The target was a phage head-tail adaptor.

Target sequence: MKSSRVAIILCYDERVEVEKGVWEKKTVEKKVKAEKEKIYQRRLDKAMADGQVLTARFSVRSNYVTDTLDYVKYNGKEYKVNIGTESDDGHYTIIELGELK

Starting minibinder: HDPDEDEISFKLDFRARGRPYTATFVKEGDRFRFAELKEGGRVLYPAAWRRAARLVREAERNIDAGNYAKAILALRRIVQ

Predicted starting complex, target first:
Amino acid sequence: MKSSRVAIILCYDERVEVEKGVWEKKTVEKKVKAEKEKIYQRRLDKAMADGQVLTARFSVRSNYVTDTLDYVKYNGKEYKVNIGTESDDGHYTIIELGELK
Amino acid sequence: HDPDEDEISFKLDFRARGRPYTATFVKEGDRFRFAELKEGGRVLYPAAWRRAARLVREAERNIDAGNYAKAILALRRIVQ
Repeated sequence: MKSSRVAIILCYDERVEVEKGVWEKKTVEKKVKAEKEKIYQRRLDKAMADGQVLTARFSVRSNYVTDTLDYVKYNGKEYKVNIGTESDDGHYTIIELGELK
Repeated sequence: HDPDEDEISFKLDFRARGRPYTATFVKEGDRFRFAELKEGGRVLYPAAWRRAARLVREAERNIDAGNYAKAILALRRIVQ
């Protein structure tokens, strides 16, 4: 399969308590190279069955995928992200961009 | 060093004087350096940089040390 490497921005949102009961927000933005993957009909059928929007599919290094990963910037837009499966060797993880955030 | 990683920045959102602020820092080597401060969507250009410069450096030191709460408190003082 022919693939393309593109830049995307992984956005990690965290809360910071600056004073008692006062919470502010820290957002880490990590610009990374990712491999854009083809969306096969089976995956599209599943998204439709689940009532979900599926915009794009990427493979990224697994260490980029943490529990604070919240959304992805791609082509100047912010997308909700769903975490897919790891590669056989565990070094890469699929992420899918859904609807706009 | 990760070969796929290109750029790391982060934003600290906070409120002061009833208004929202966003400070953006960009990673340079092992440290974060201040890039911009916005009030809502408007970029601020502080006229009296000397006091702001000290507070920015304090925020940078706290960010490098993982003390994000103290960094935000220093940034609030810039706009108050």

All structures and binding effects here came from computation, not measurement.

The first design made two changes, F14->H/R76->Y, to the starting binder, which served as the initial reference. F14, on the binder's first strand, had rested against target E24, while R76, on its second helix, had formed salt bridges with target E19 and E24. Compared with the reference, this binder showed a large loss of predicted affinity. It could not be placed on the target with any confidence, and the two changes could not be judged separately.

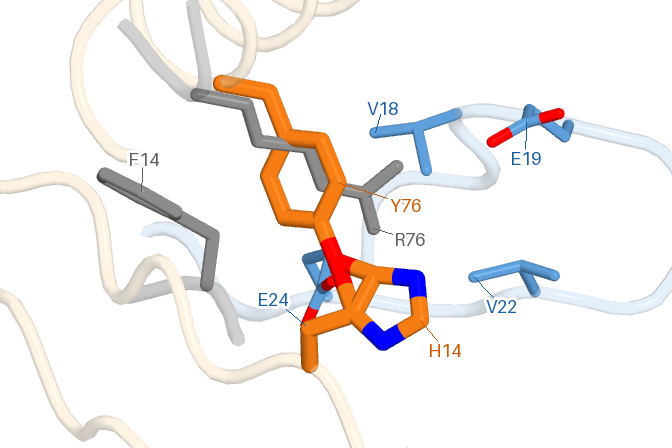
F14->H/R76->Y laid onto the reference pose near target V18, E19, V22 and E24, with old side chains gray, new ones orange and target residues blue. These views use one predicted model apiece and draw its polar contacts as dashes; a bond that most other predictions lack is treated as absent in the text.

Next came I8->Y/Y68->W. Binder I8, on the first strand, had touched target K30, and Y68, on the second helix, had lain against target V16 and K26. Predicted affinity was reduced. Both new rings kept those partners, but binder D4 and D13 lost their salt bridges to target R61 and K25, respectively. Added bulk at either site may have shifted the fit.

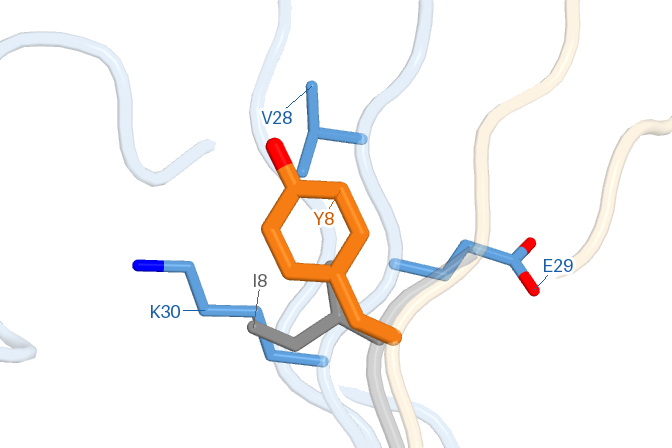
I8->Y beside target V28, E29 and K30.

I8->Y/Y68->T changed the same residues, which had contacted target K30, V16 and K26. The model said this pair weakened the interface. Y8 still met target K30, but the short T68 reached only V16, and the binder's N-terminal loop lost contacts with target R61 and Y64. The tyrosine shared with the previous design was a suspect, though not yet isolated.

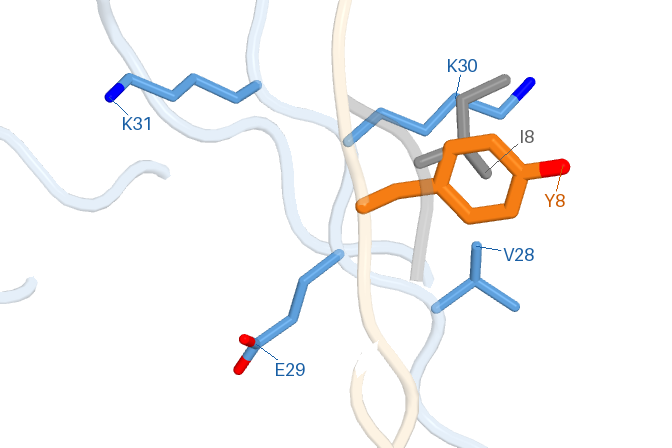
I8->Y alongside target residues V28 through K31.

D6->P altered the binder's N-terminal loop, where D6 had touched target K31 and shared a backbone hydrogen bond with it. According to the model, this likely enhanced binding. Proline gave up those contacts and settled against target V32 and Y64. Binder D4 gained a salt bridge to target K33 and a backbone hydrogen bond to Y64, while binder D2 and P3 lost contacts. The rigid, nonpolar ring probably suited this hydrophobic patch and steadied the loop. This design became the reference.

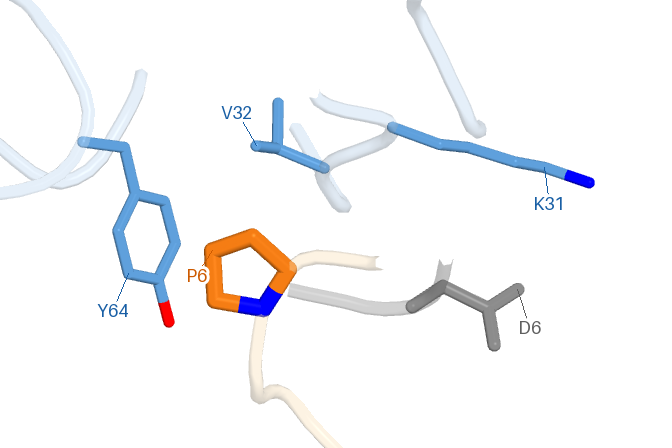
D6->P with target K31, V32 and Y64.

F14->N put a small amide in place of the binder ring that had leaned on target E24. Relative to the reference, modelled affinity fell sharply. The binder adopted a different pose, in which N14 had no lasting target contact. One possibility was that the phenylalanine had also supported the binder's own strand through hydrophobic packing.

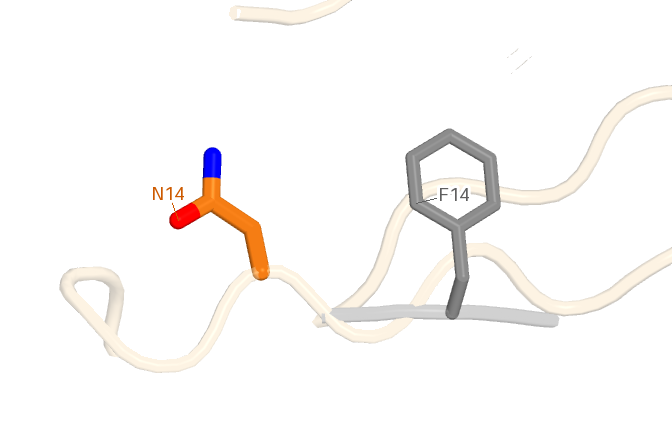
F14->N, with the old binder laid onto the new pose.

F14->D replaced the same ring, next to target E24, with a carboxylate. Expected affinity was greatly reduced. Again the pose changed, and D14 found no stable partner on the target. Repulsion from E24 could have contributed, but neutral asparagine had also fared badly, so lost hydrophobicity was the simpler explanation.

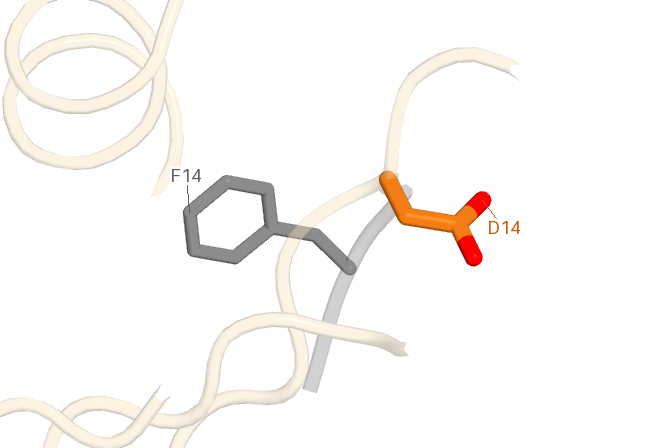
F14->D, with the earlier binder superimposed on the new pose.

R76->I removed the binder arginine that had paired with target E19 and E24. The model rated the interface about as strong as before, and the change was not kept. I76 made no consistent target contact, so those salt bridges seemed dispensable, as exposed ones often are. That pointed toward F14->H as the likelier problem in the first design.

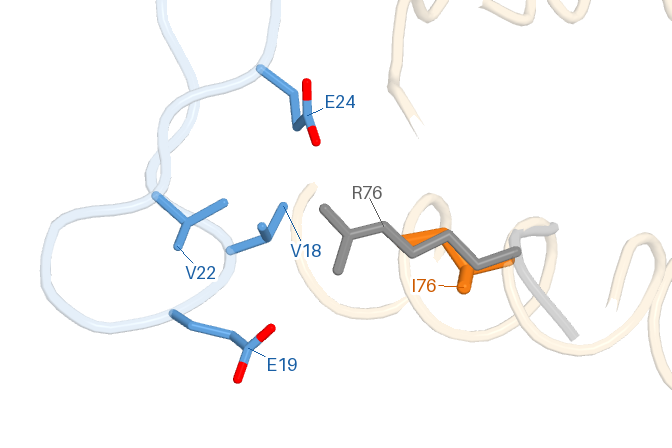
R76->I near target V18, E19, V22 and E24.

S9->H changed a binder strand residue whose backbone had hydrogen-bonded to that of target E29. From the prediction, it likely had little effect on binding, and the reference stood. H9 kept the bond, as might be expected of a main-chain interaction, although binder E7 no longer lay against target K31.

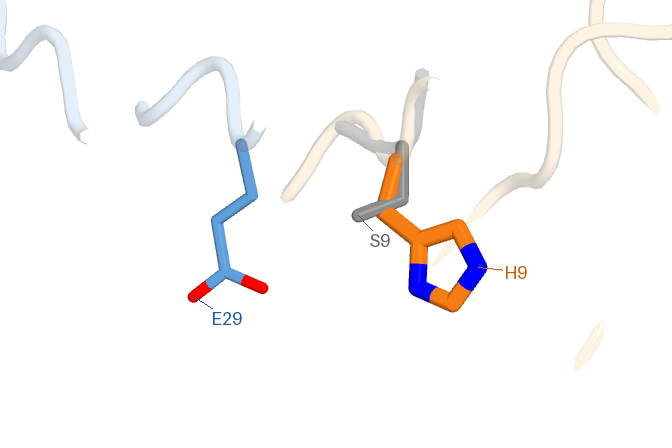
S9->H opposite target E29.

In I8->F/F14->S, binder I8 had only grazed target V28, E29 and K30 in the reference, while F14 had contacted target E24. The binder carrying both changes showed a steep drop in computed affinity. No reliable pose emerged, leaving no contacts to interpret. Serine fitted the pattern of polar residues at position 14, but F8 may have added to the damage.

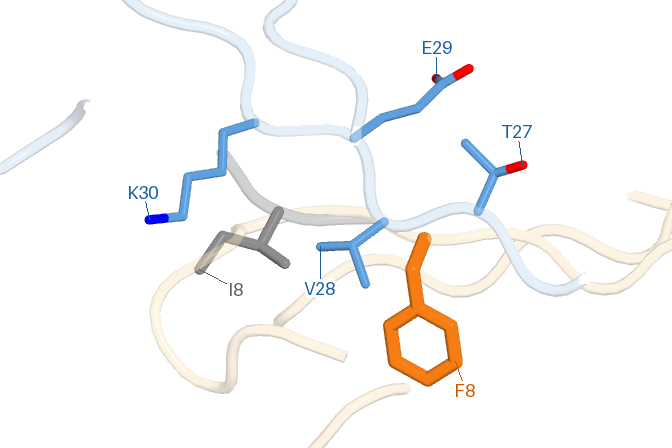
I8->F laid onto the reference pose beside target T27, V28, E29 and K30.

S9->R/Y45->S involved binder S9, backbone-paired with target E29, and Y45, a binder loop residue with no persistent target contact. Predicted affinity improved, and both changes entered the reference. R9 kept the same backbone bond and S45 still had no regular partner, so the contacts did not explain the gain. A positive charge near E29 might have helped, but no salt bridge from R9 appeared, and neither change was tried alone.

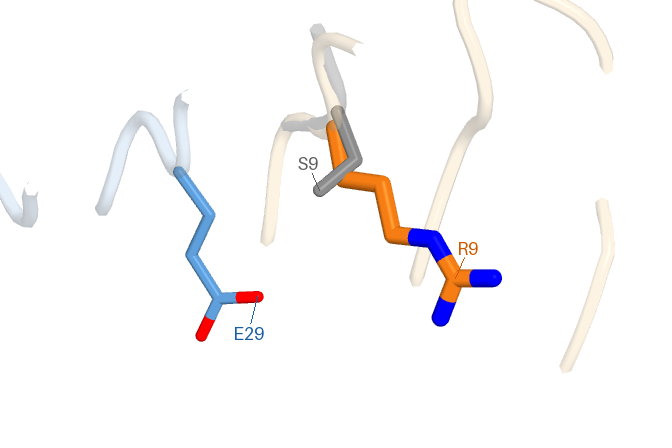
S9->R opposite target E29.

D13->M/R15->A removed two charges from the binder strand. D13 had engaged target K25 through a backbone hydrogen bond, packing and a salt bridge, and R15 had made a backbone hydrogen bond to target E24. The model indicated a weaker interface. The hydrogen bonds and packing survived, but methionine could not form the salt bridge. That loss was a plausible cause, though removing the arginine may also have mattered.

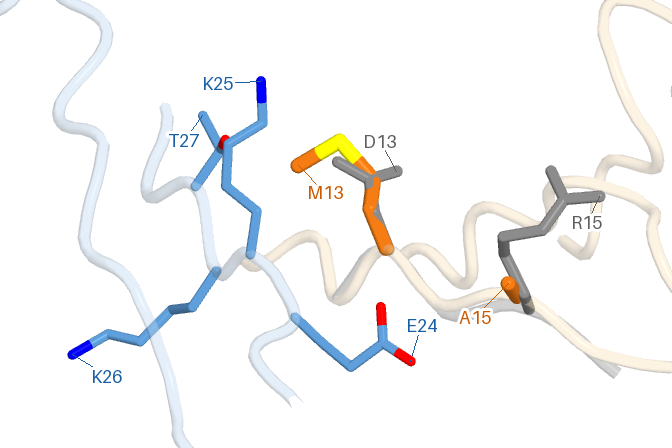
D13->M/R15->A along target E24, K25, K26 and T27.

With P6->R/I72->V, the binder exchanged the proline that had sat against target V32 and Y64, and the helix isoleucine that had covered target V16, V18 and E24. By the model's account, binding was likely much diminished. R6 lay against the like-charged target K33, which lost its salt bridge to binder D4, and V72 reached only target V18. Both charge repulsion and thinner hydrophobic packing could have contributed.

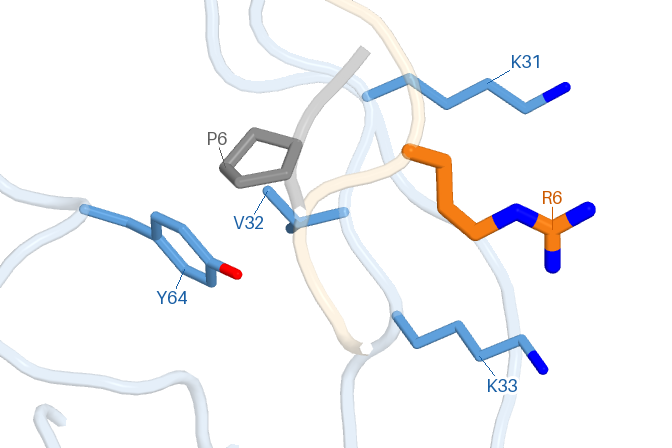
P6->R among target K31, V32, K33 and Y64.

Y68->W was then made alone, at the binder tyrosine that had rested on target V16 and K26. Against the reference, predicted affinity was essentially unchanged, and tyrosine stayed. W68 touched the same residues, suggesting that either aromatic ring could cover the valine and the lysine's aliphatic stem.

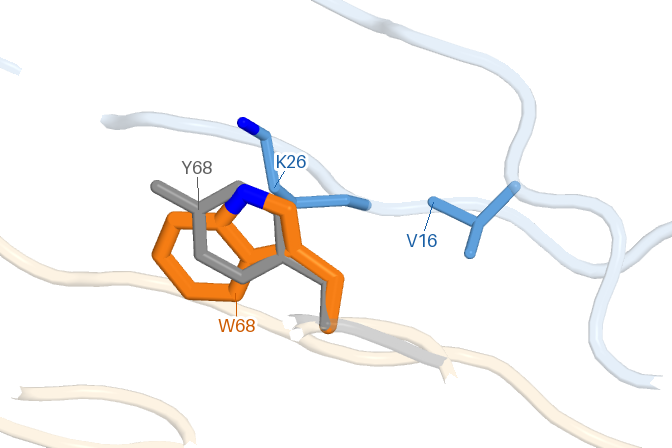
Y68->W against target V16 and K26.

R9->S/D13->R restored serine where binder R9 had paired with the backbone of target E29, and reversed the charge that had bridged to target K25. Computed affinity was far lower. Both backbone bonds persisted, but R13 now put a positive charge beside K25. Binder K11 lost its salt bridge to target E29, along with its proximity to target K73, while binder P6 gained contact with target K30. Repulsion at position 13 seemed a likely cause, possibly compounded by losing R9.

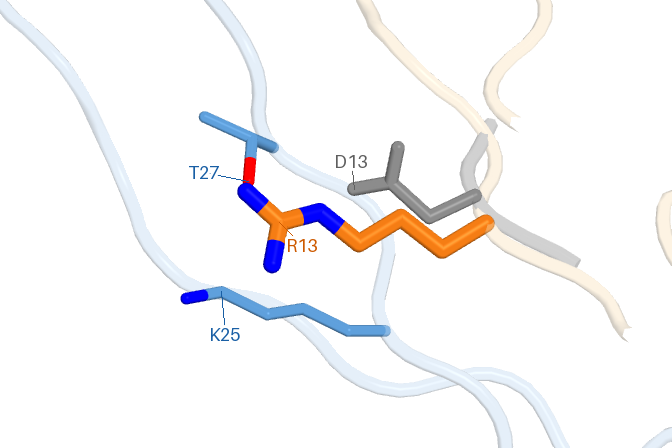
D13->R beside target K25 and T27.

I8->Y, on its own, replaced the binder isoleucine that had brushed target V28, E29 and K30. The model said it weakened the interface. Y8 made fuller contact with K30, so the contacts alone gave no explanation; perhaps a bulky ring fitted poorly along the paired strands. Since Y68->W alone had been neutral, Y8 probably accounted for the loss when the two were combined.

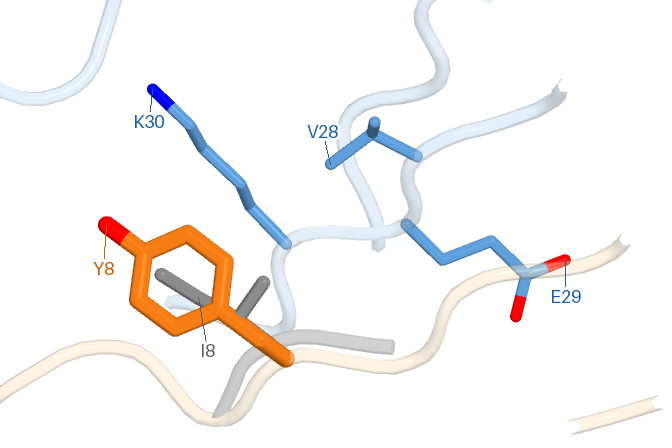
I8->Y next to target V28, E29 and K30.

F10->I/F14->L swapped two binder rings for aliphatic side chains. F10 had lain against target K26 and V28, and F14 against target E24. The prediction was that the pair likely enhanced binding, and both were kept. I10 retained only K26, L14 scarcely reached E24, and binder R76 lost its salt bridge to E24, so the contacts did not account for the gain. Neither change could be credited alone, but tolerance of leucine supported the idea that position 14 needed hydrophobicity more than a ring.

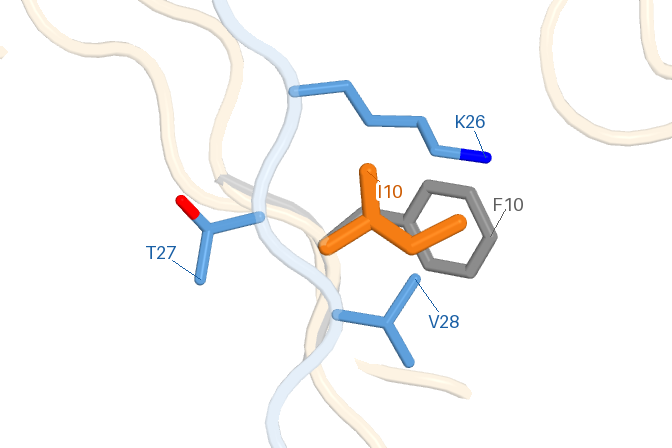
F10->I near target K26, T27 and V28.

That design was the best overall. It carried D6->P/S9->R/F10->I/F14->L/Y45->S and was predicted to bind far better than the start, with a confidently modelled interface.

Final sequence: HDPDEPEIRIKLDLRARGRPYTATFVKEGDRFRFAELKEGGRVLSPAAWRRAARLVREAERNIDAGNYAKAILALRRIVQ

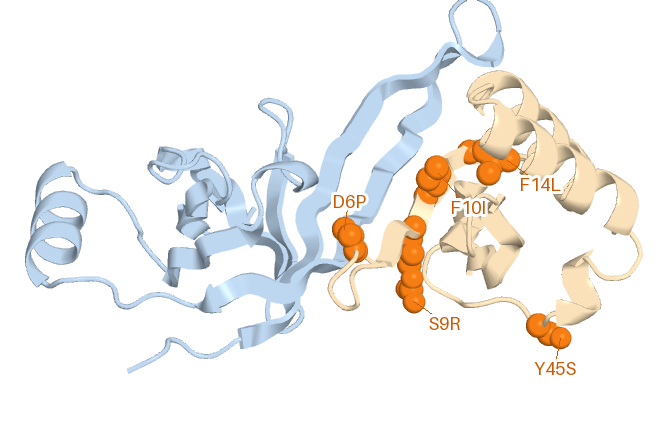
The final complex, with the target pale blue, the binder pale orange and side chains that differ from the start as orange spheres.

For this target, the predictions favored a binder strand pairing its backbone at positions 7, 9, 11 and 13 with target K31, E29, T27 and K25. Complementary charges accompanied that pairing, with binder D13 facing target K25 and binder K11 facing target E29. In the preceding loop, they favored proline at position 6 against target V32 and Y64, with binder D4 bridging to target R5 and K33. On the helix, the best design kept an aromatic at 68 and bulky aliphatics at 72 and 73 over target V16 and V18. Hydrophobic residues suited binder positions 10 and 14, with isoleucine and leucine preferred as a pair, and R9 and S45 were likewise supported only together.

The predictions argued most strongly against polar residues at binder position 14, and also against tyrosine at 8. On the evidence of paired changes, they disfavored removing the acid at 13 or placing arginine beside target K25 or K33. Binder position 76 did not appear to need its charge.